# Editing a minibinder against a bacterial VOC domain-containing protein

Let's begin with the surface the binder covered. Our target was a bacterial VOC domain-containing protein, and the site was largely a helix and its adjoining loop, where alanines and a leucine lay beside polar asparagines.

The target sequence: MFSHVTVGTDDLQRAGRFYDAVLAPLGLIRRTITPDGGPAALCWVATHAPLPRFYVYSPFNGEAATAGNGGMVAFLAPSKGAVNNAYAGGLAHGGTDEGGPGPRPHYGDGYFGAYLRDPDGNKVHIVHRGDLPH

The starting minibinder, 79 residues long: SEELEELYEDTVAHLVNASGKPESEIREIANTFMRLIADGKEEEAVAYAKKKLPDLRPAAFRFRAKLFREELEEYRRRQ

Predicted starting complex, target first:
């Protein structure tokens, strides 16, 4: 479905610490970016798949990064434990609580998720979809 | 119990990833942290973890303490 998703930051190292802590429990690791003349960025991807990728970029126009109102990236977690660990990682590294890990019964039985804001105010959802068939 | 053992290993994995410290050091911290919570000393557990891992924000320790306390209460209810 996606090739990649990108969010902006004013501080790549700060964003990097946050997303390393959130994404590692989800099986996503930092990918080394080959310089290509584009903006400074960080990238995460699954160990055994080339796509999709998640990027954090400094805004190309040189202005301060802004979080889009109503925008949210939802990361799939392989278990409830992974949701808990991703959420705790975000809290440990500059994230803000937007709703702790728990069932969301209005979305279905087995839907278990948490919400954070990253250090730049981008909304992040971490979700285990135990409500969906294989 | 299997659930408590899984929560312990999840906690170790989280703290290794978040701190970058060696697993052996983290296991010592996690052992003391969880023992304090099991003894009903949750505020002491958070203070201990904060002292040992000062670069991590304490909201993460409070969340972990809550998870362990709730799982322990469930285990004790089943006995």
């Amino acid at each position: 479905m996606f090739s990649h998703v990108t969010v902006g930051t004013d501080d790549l190292q700060r964003a990097g610490r946050f997303y390393d802590a959130v994404l590692a429990p989800l099986g996503l690791i930092r990918r080394t970016i080959t310089p290509d003349g584009g903006p400074a960025a960080l990238c995460w991807v699954a160990t055994h798949a080339p796509l999709p990728r998640f990027y954090v970029y400094s805004p190309f126009n040189g202005e301060a990064a802004t979080a889009g109102n109503g925008g949210m990236v939802a990361f799939l977690a392989p278990s409830k434990g992974a949701v808990n660990n991703a959420y705790a990682g975000g809290l440990a590294h500059g994230g803000t609580d937007e709703g702790g890990p728990g069932p969301r019964p209005h979305y279905g039985d087995g839907y278990f998720g948490a919400y954070l804001r990253d250090p730049d105010g981008n909304k992040v959802h971490i979700v285990h979809r135990g409500d969906l068939p294989h | 119990s299997e659930e408590l053992e899984e929560l312990y290993e999840d906690t170790v994995a989280h703290l290794v990833n978040a701190s970058g410290k060696p697993e052996s050091e983290i296991r010592e911290i996690a052992n003391t942290f969880m023992r304090l919570i099991a003894d009903g000393k949750e505020e002491e557990a958070v203070a201990y973890a904060k002292k040992k891992l000062p670069d991590l924000r304490p909201a993460a320790f409070r969340f972990r303490a809550k998870l362990f306390r709730e799982e322990l209460e469930e285990y004790r209810r089943r006995q």

Every structure and outcome here came from computational prediction, and none was measured. Each mutant was made from the best design so far, which I'll call the baseline, and compared with it. Edited residues always belonged to the binder.

## p.Ala18Met/p.Leu56Asn/p.Leu67Pro

In helix 1, Ala18 made a backbone hydrogen bond to target His93. Loop residue Leu56 lay against target Ala92 and His93, and Leu67, in helix 4, against target Asn84.

Together, these edits produced far looser predicted binding than the baseline. The mutant could not be placed reliably. Proline may have disrupted helix 4, although its effect was not isolated.

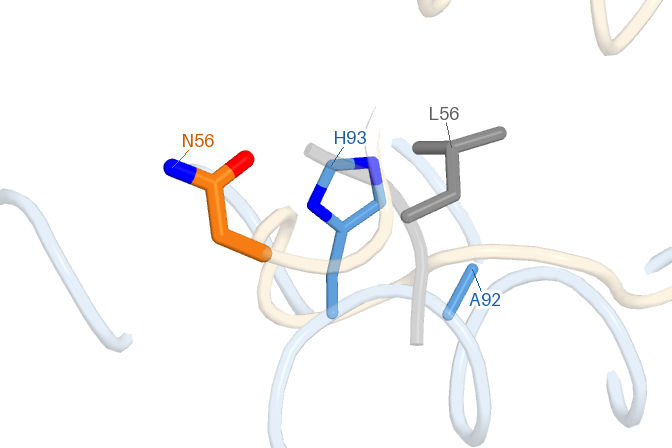
Here p.Leu56Asn is overlaid on the baseline pose, with the old side chain gray, the new one orange, and target Ala92 and His93 blue. Each close-up shows one of several predicted models, with close polar atoms joined by dashes; the text counts only contacts that most of the models share.

## p.Glu25Leu

Glu25 sat in helix 2, without any consistent contact with the target.

With leucine in place, the target was predicted to be engaged far better, and this mutant became the baseline. Leu25 made no consistent contact either, and binder Arg57 lost a hydrogen bond to the backbone of target Gly95. The contacts did not explain the gain.

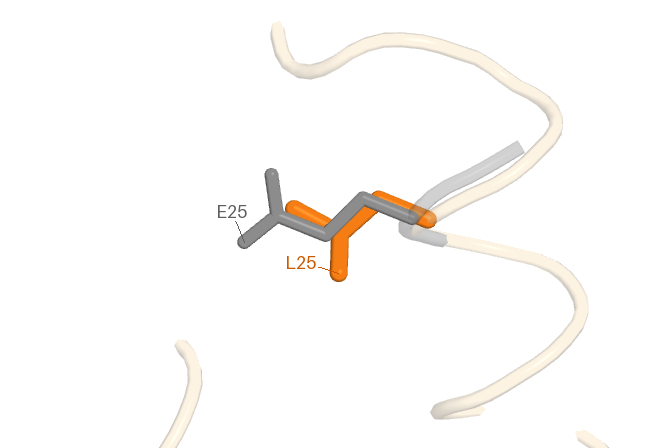
The p.Glu25Leu edit is shown, with no target residue near enough to draw.

## p.Arg64Ile

Arg64, in helix 4, formed a hydrogen bond with target Asn85.

The prediction marked this edit as strongly affinity-reducing, and no dependable binding arrangement emerged. An isoleucine side chain cannot hydrogen-bond, which may have mattered in this particular sequence background.

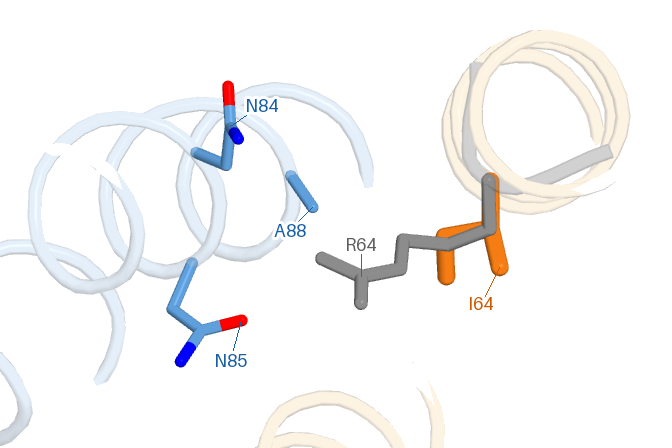
The p.Arg64Ile edit appears beside target Asn84, Asn85 and Ala88.

## p.His14Met/p.Leu56Val/p.Arg57Asn

His14, in helix 1, rested on target Asn85 and Ala88, and Leu56 on target Ala92 and His93. Its loop neighbor Arg57 touched target Ala92 and Gly94, with a backbone-to-backbone hydrogen bond to the former.

Carrying these edits, the binder formed a much weaker modelled interaction than the baseline. Met14 kept only target Ala88, and Val56 only target Ala92. Asn57 preserved the contacts with target Ala92, lost Gly94 and hydrogen-bonded to the backbone of target Leu91. Thinner packing may have outweighed that new bond.

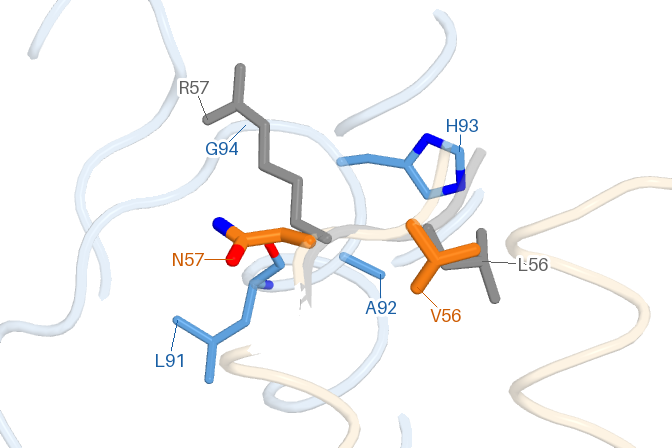
Edits p.Leu56Val/p.Arg57Asn appear with target Leu91, Ala92, His93 and Gly94.

## p.Ala13Val

Ala13, in helix 1, only grazed target Asn85.

The valine mutant was expected to bind far more weakly than the baseline. Val13 still grazed that residue, but binder Asn17 lost its hydrogen bond to the backbone of target Ala21. Beta-branched valine suits helices less well than alanine, so it perhaps disturbed helix 1.

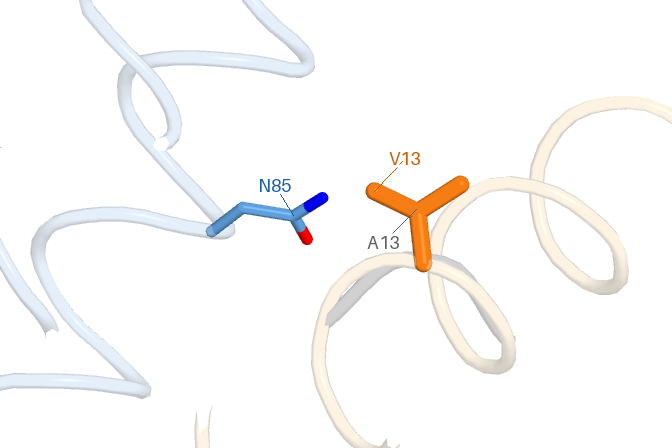
The p.Ala13Val edit is drawn next to target Asn85.

## p.Leu67Glu

Leu67 leaned on target Asn84 from helix 4.

According to the model, glutamate probably impaired recognition severely, and the binder's position became uncertain. I would infer that a charged carboxylate was a poor substitute for leucine's nonpolar packing, even against a polar partner.

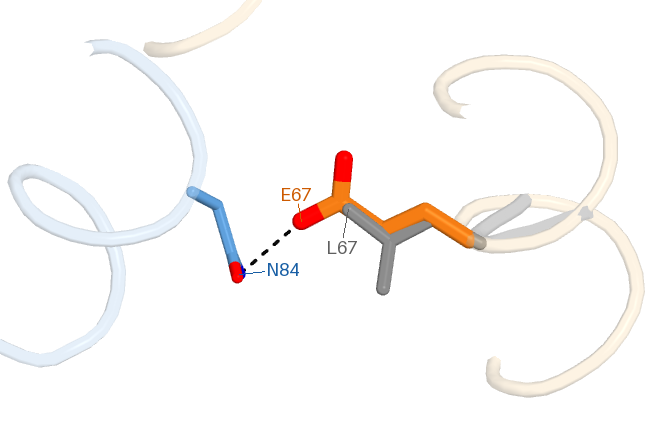
The p.Leu67Glu edit is shown with target Asn84.

## p.Asn17Leu/p.Ala18Leu/p.Ala60Phe

In helix 1, Asn17 hydrogen-bonded to the backbone of target Ala21, and the Ala18 backbone to target His93. Ala60, in helix 4, nestled against target Leu91 and Ala92.

Compared with the baseline, this combination gave much looser computed binding. No trustworthy complex emerged. Larger side chains may have crowded the alanine sites, and Leu17 lacked asparagine's hydrogen-bonding amide.

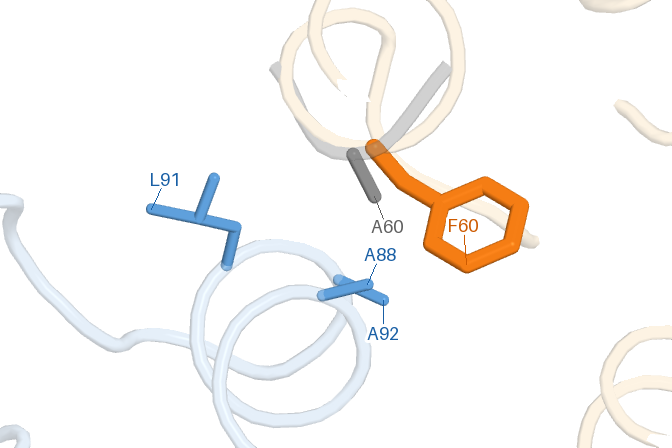
The p.Ala60Phe edit appears with target Ala88, Leu91 and Ala92.

## p.Asn17Arg/p.Arg57Val/p.Ala60Leu

Asn17 reached the backbone of target Ala21, Arg57 met target Ala92 and Gly94, and Ala60 touched target Leu91 and Ala92.

With these edits in place, predicted engagement was far worse than for the baseline. The new contacts could not be read reliably. Leucine may have been too large for position 60, though either accompanying edit could have been responsible.

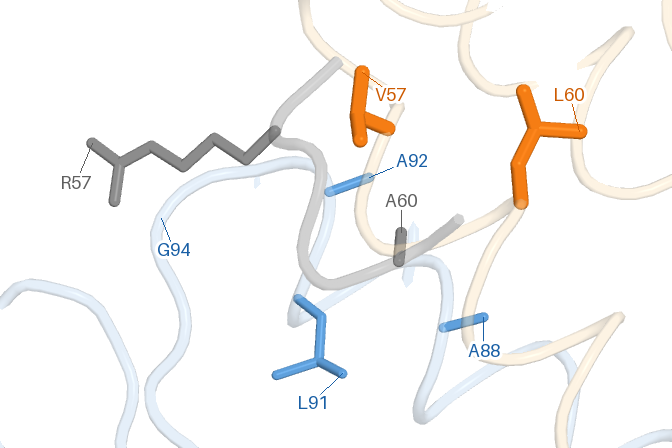
Edits p.Arg57Val/p.Ala60Leu are overlaid on the baseline pose near target Ala88, Leu91, Ala92 and Gly94.

## p.His14Gln/p.Ala18Gly/p.Leu67Lys

His14 covered target Asn85 and Ala88, Ala18 bonded through its backbone to target His93, and Leu67 met target Asn84.

The computed verdict was sharply affinity-reducing, with no well-defined placement. Glycine may have loosened helix 1, while lysine, like glutamate earlier, put a charge where leucine had packed.

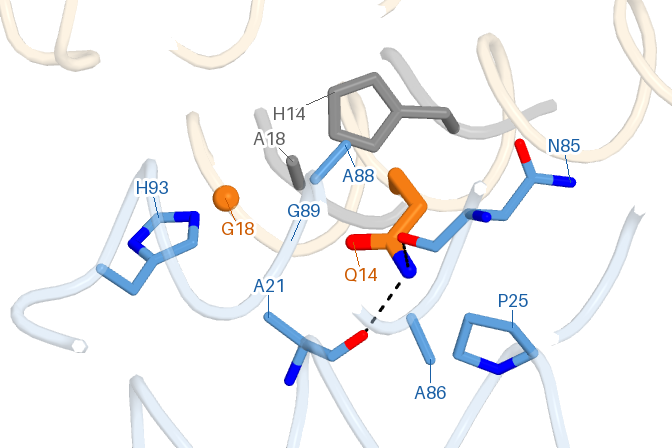
Edits p.His14Gln/p.Ala18Gly appear among target residues including Ala21, Asn85, Ala88 and His93.

## p.His14Asn/p.Arg57Tyr/p.Ala59Arg

His14 contacted target Asn85 and Ala88, and Arg57 target Ala92 and Gly94. Ala59, in helix 4, sat against target Leu91.

This mutant's predicted interaction was far weaker than the baseline's, and its docking was unresolved. A long, charged arginine plausibly suited target Leu91 poorly, but the three effects could not be separated.

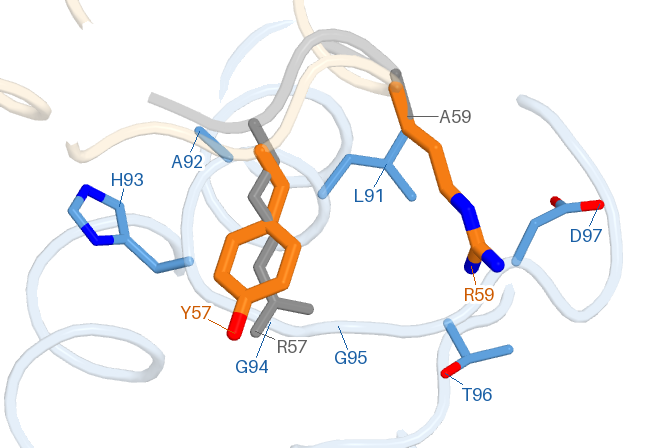
Edits p.Arg57Tyr/p.Ala59Arg are drawn along target residues Leu91 through Asp97.

## p.Leu56Phe/p.Arg57Met/p.Ala60Gln

Leu56, Arg57 and Ala60 all gathered around target Ala92, also touching target His93, Gly94 and Leu91, respectively.

The mutant was expected to show much weaker binding than the baseline. The model settled on no clear arrangement. Extra bulk at positions 56 and 60 may have spoiled the fit around that small target alanine.

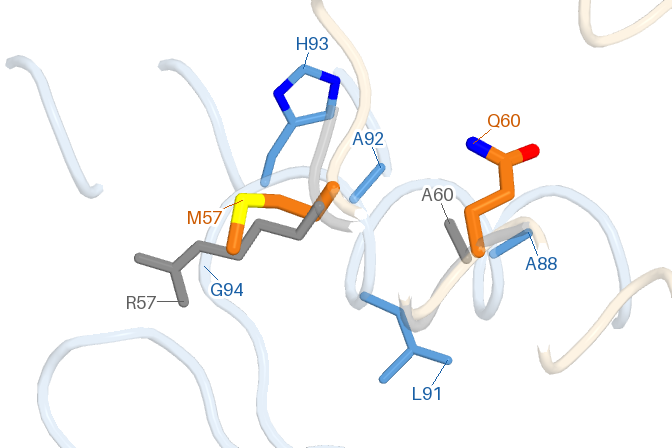
Edits p.Arg57Met/p.Ala60Gln appear with target Ala88 and Leu91 through Gly94.

## p.His14Met/p.Tyr48Phe/p.Arg64Ile

His14 lay on target Asn85 and Ala88, and Arg64 hydrogen-bonded to the same asparagine. Tyr48, in helix 3, had no persistent target contact.

Per the model, these edits probably enhanced recognition greatly, and they joined Leu25 in a new baseline. Met14 packed against target Asn85 and Ala88, Ile64 just brushed target Ala88, and Phe48 made no persistent contact. Binder Asn17 now bonded to the backbone of target Asp20 instead of Ala21, and binder Arg57 lost target Gly94.

Notice that p.Arg64Ile had fared badly alone, and p.His14Met in other company. Perhaps the two nonpolar side chains suited each other near target Ala88, or Phe48 adjusted the binder's fold. No mutant isolated the cause.

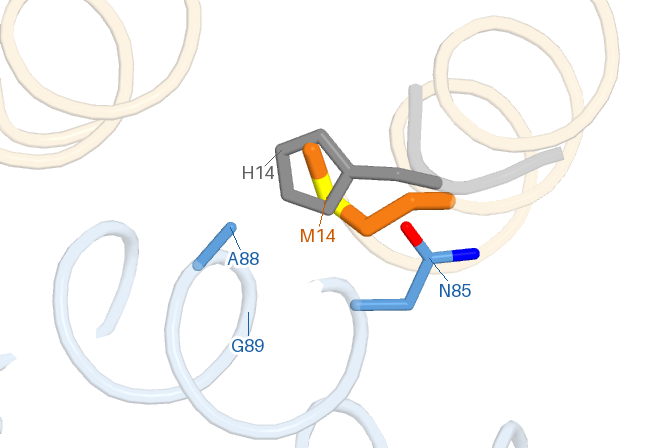
The p.His14Met edit is shown with target Asn85, Ala88 and Gly89.

## p.Phe63Val

From helix 4, Phe63 spread across target Asn84, Tyr87, Ala88, Leu91 and Pro101.

Valine produced far looser modelled binding than the baseline, leaving no credible placement. It was presumably too small to cover the patch that the aromatic ring had spanned.

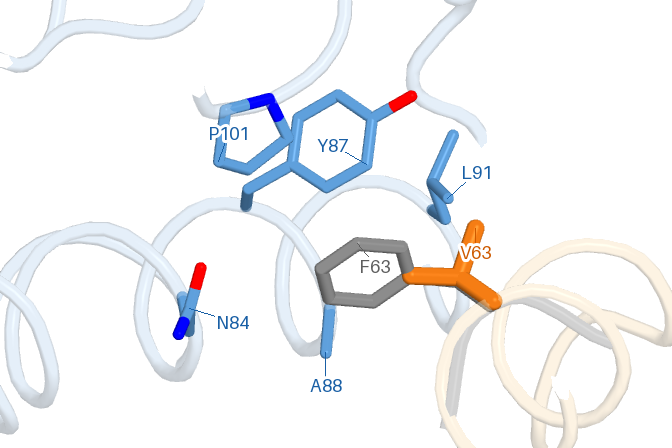
The p.Phe63Val edit is overlaid on the baseline pose among target Asn84, Tyr87, Ala88, Leu91 and Pro101.

## p.Asp10Tyr/p.Asn17Lys/p.Arg57Lys

Asp10, in helix 1, made a backbone hydrogen bond to target Asn85. Asn17 bonded to the backbone of target Asp20, and Arg57 held target Ala92 through packing and a backbone bond.

With these substitutions, the target was engaged far worse in the prediction, and the complex was poorly defined. Backbone bonds can survive substitution, so tyrosine's bulk or the loss of the Asn17 amide seemed plausible causes.

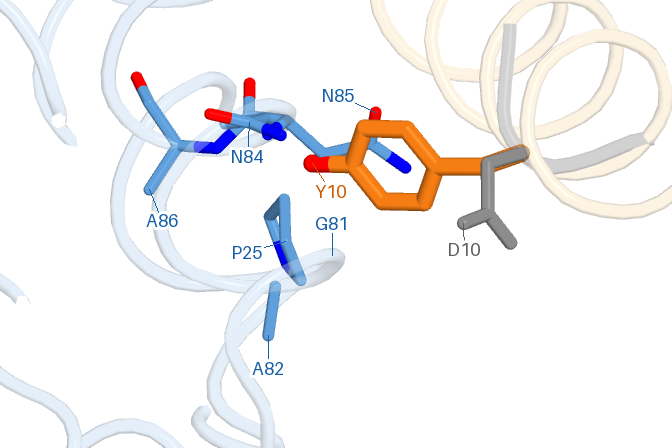
The p.Asp10Tyr edit is overlaid on the baseline pose near target residues including Pro25, Gly81 and Asn85.

## p.Met14Ala/p.Asn17Ser/p.Leu67Arg

Met14 rested on target Asn85 and Ala88, Asn17 bonded to target Asp20, and Leu67 touched target Asn84.

This set was predicted to be heavily affinity-reducing. Ala14 merely skimmed target Asn85, and Ser17 target Ala21 and Pro25, while Arg67 still packed against target Asn84. Binder Arg57 regained target Gly94, but binder Asp10 lost its hydrogen bond. The shorter side chains likely loosened helix 1's hold.

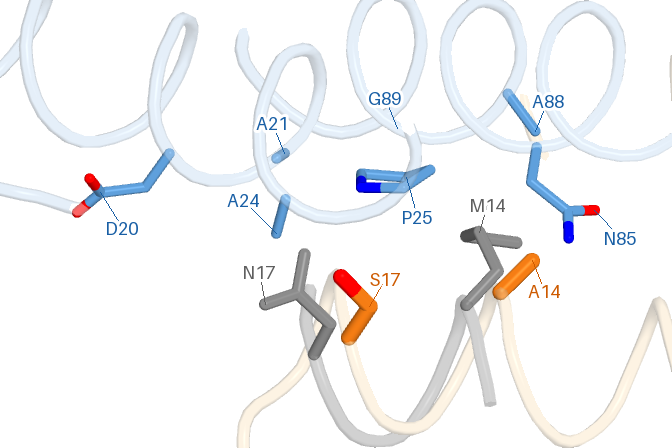
Edits p.Met14Ala/p.Asn17Ser appear with target residues including Asp20, Ala21, Pro25, Asn85 and Ala88.

## p.Ala18Arg/p.Leu56Glu/p.Arg57Pro

The backbones of Ala18 and Arg57 bonded to target His93 and Ala92, respectively, and Leu56 lay against both.

Carrying these edits, the binder had a far weaker computed interaction than the baseline, with no reliable pose. Proline lacks a backbone amide hydrogen and restricts loop shape, so it may have broken the backbone pairing. The new charges could also have contributed.

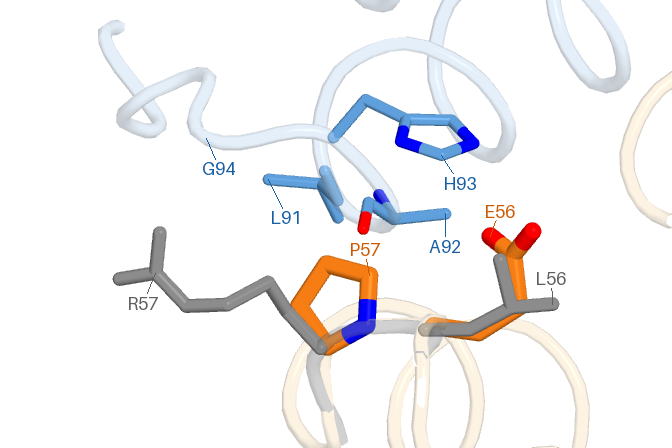
Edits p.Leu56Glu/p.Arg57Pro are overlaid on the baseline pose beside target Leu91 through Gly94.

## p.Asp10Ser/p.Phe63Thr/p.Ile64Val

Asp10 bonded through its backbone to target Asn85, Phe63 covered the patch around target Tyr87, and Ile64 lightly touched target Ala88.

This mutant was expected to bind much more weakly than the baseline, and its position was indeterminate. Losing the aromatic ring was the likeliest reason, given the result with p.Phe63Val alone.

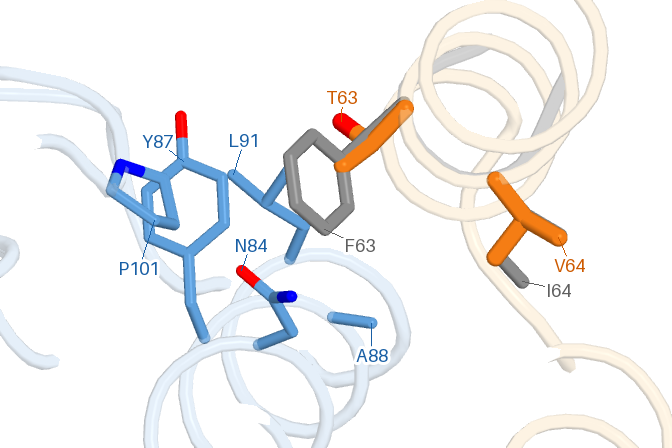
Edits p.Phe63Thr/p.Ile64Val are overlaid on the baseline pose with target Asn84, Tyr87, Ala88, Leu91 and Pro101.

## Taking stock: p.His14Met/p.Glu25Leu/p.Tyr48Phe/p.Arg64Ile

The best design carried these four edits. It had a confidently modelled interface and was predicted to bind far better than the start.

Its sequence: SEELEELYEDTVAMLVNASGKPESLIREIANTFMRLIADGKEEEAVAFAKKKLPDLRPAAFRFIAKLFREELEEYRRRQ

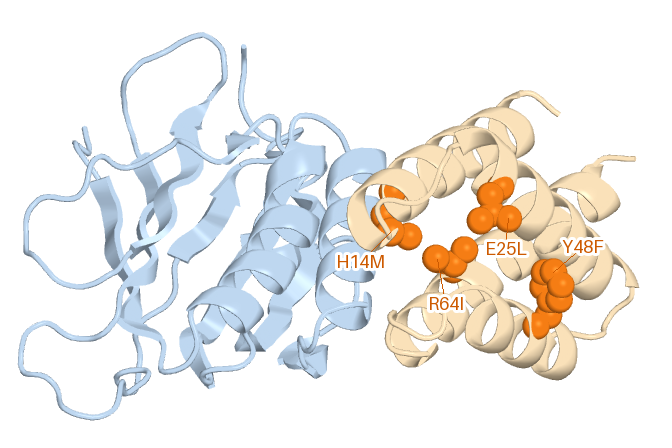
The whole final complex shows the target in pale blue, the binder in pale orange, and side chains changed from the start as orange spheres.

So what did this target want from a binder? Most clearly, the predictions favored an aromatic Phe63 across the patch formed by target Asn84, Tyr87, Ala88, Leu91 and Pro101, with nonpolar Leu67 against target Asn84. Single edits supported both.

The other interface preferences rested on combined edits and were less certain. The predictions favored small alanines at binder positions 59 and 60, against target Leu91, and a Leu56 and Arg57 loop that packed against target Ala92 and paired with its backbone. In helix 1, they favored Met14 over target Asn85 and Ala88, an Asn17 amide reaching the target backbone, and backbone hydrogen bonds from Asp10 and Ala18. Context mattered: Met14, Phe48 and Ile64 were favored only as a set, and Leu25 helped without any consistent target contact.

Finally, the predictions argued against shrinking binder Phe63, putting valine at position 13, adding bulk at 18, 59 or 60, shortening 14 and 17 together, placing a charge at 67, or introducing proline into the contact loop or helix 4.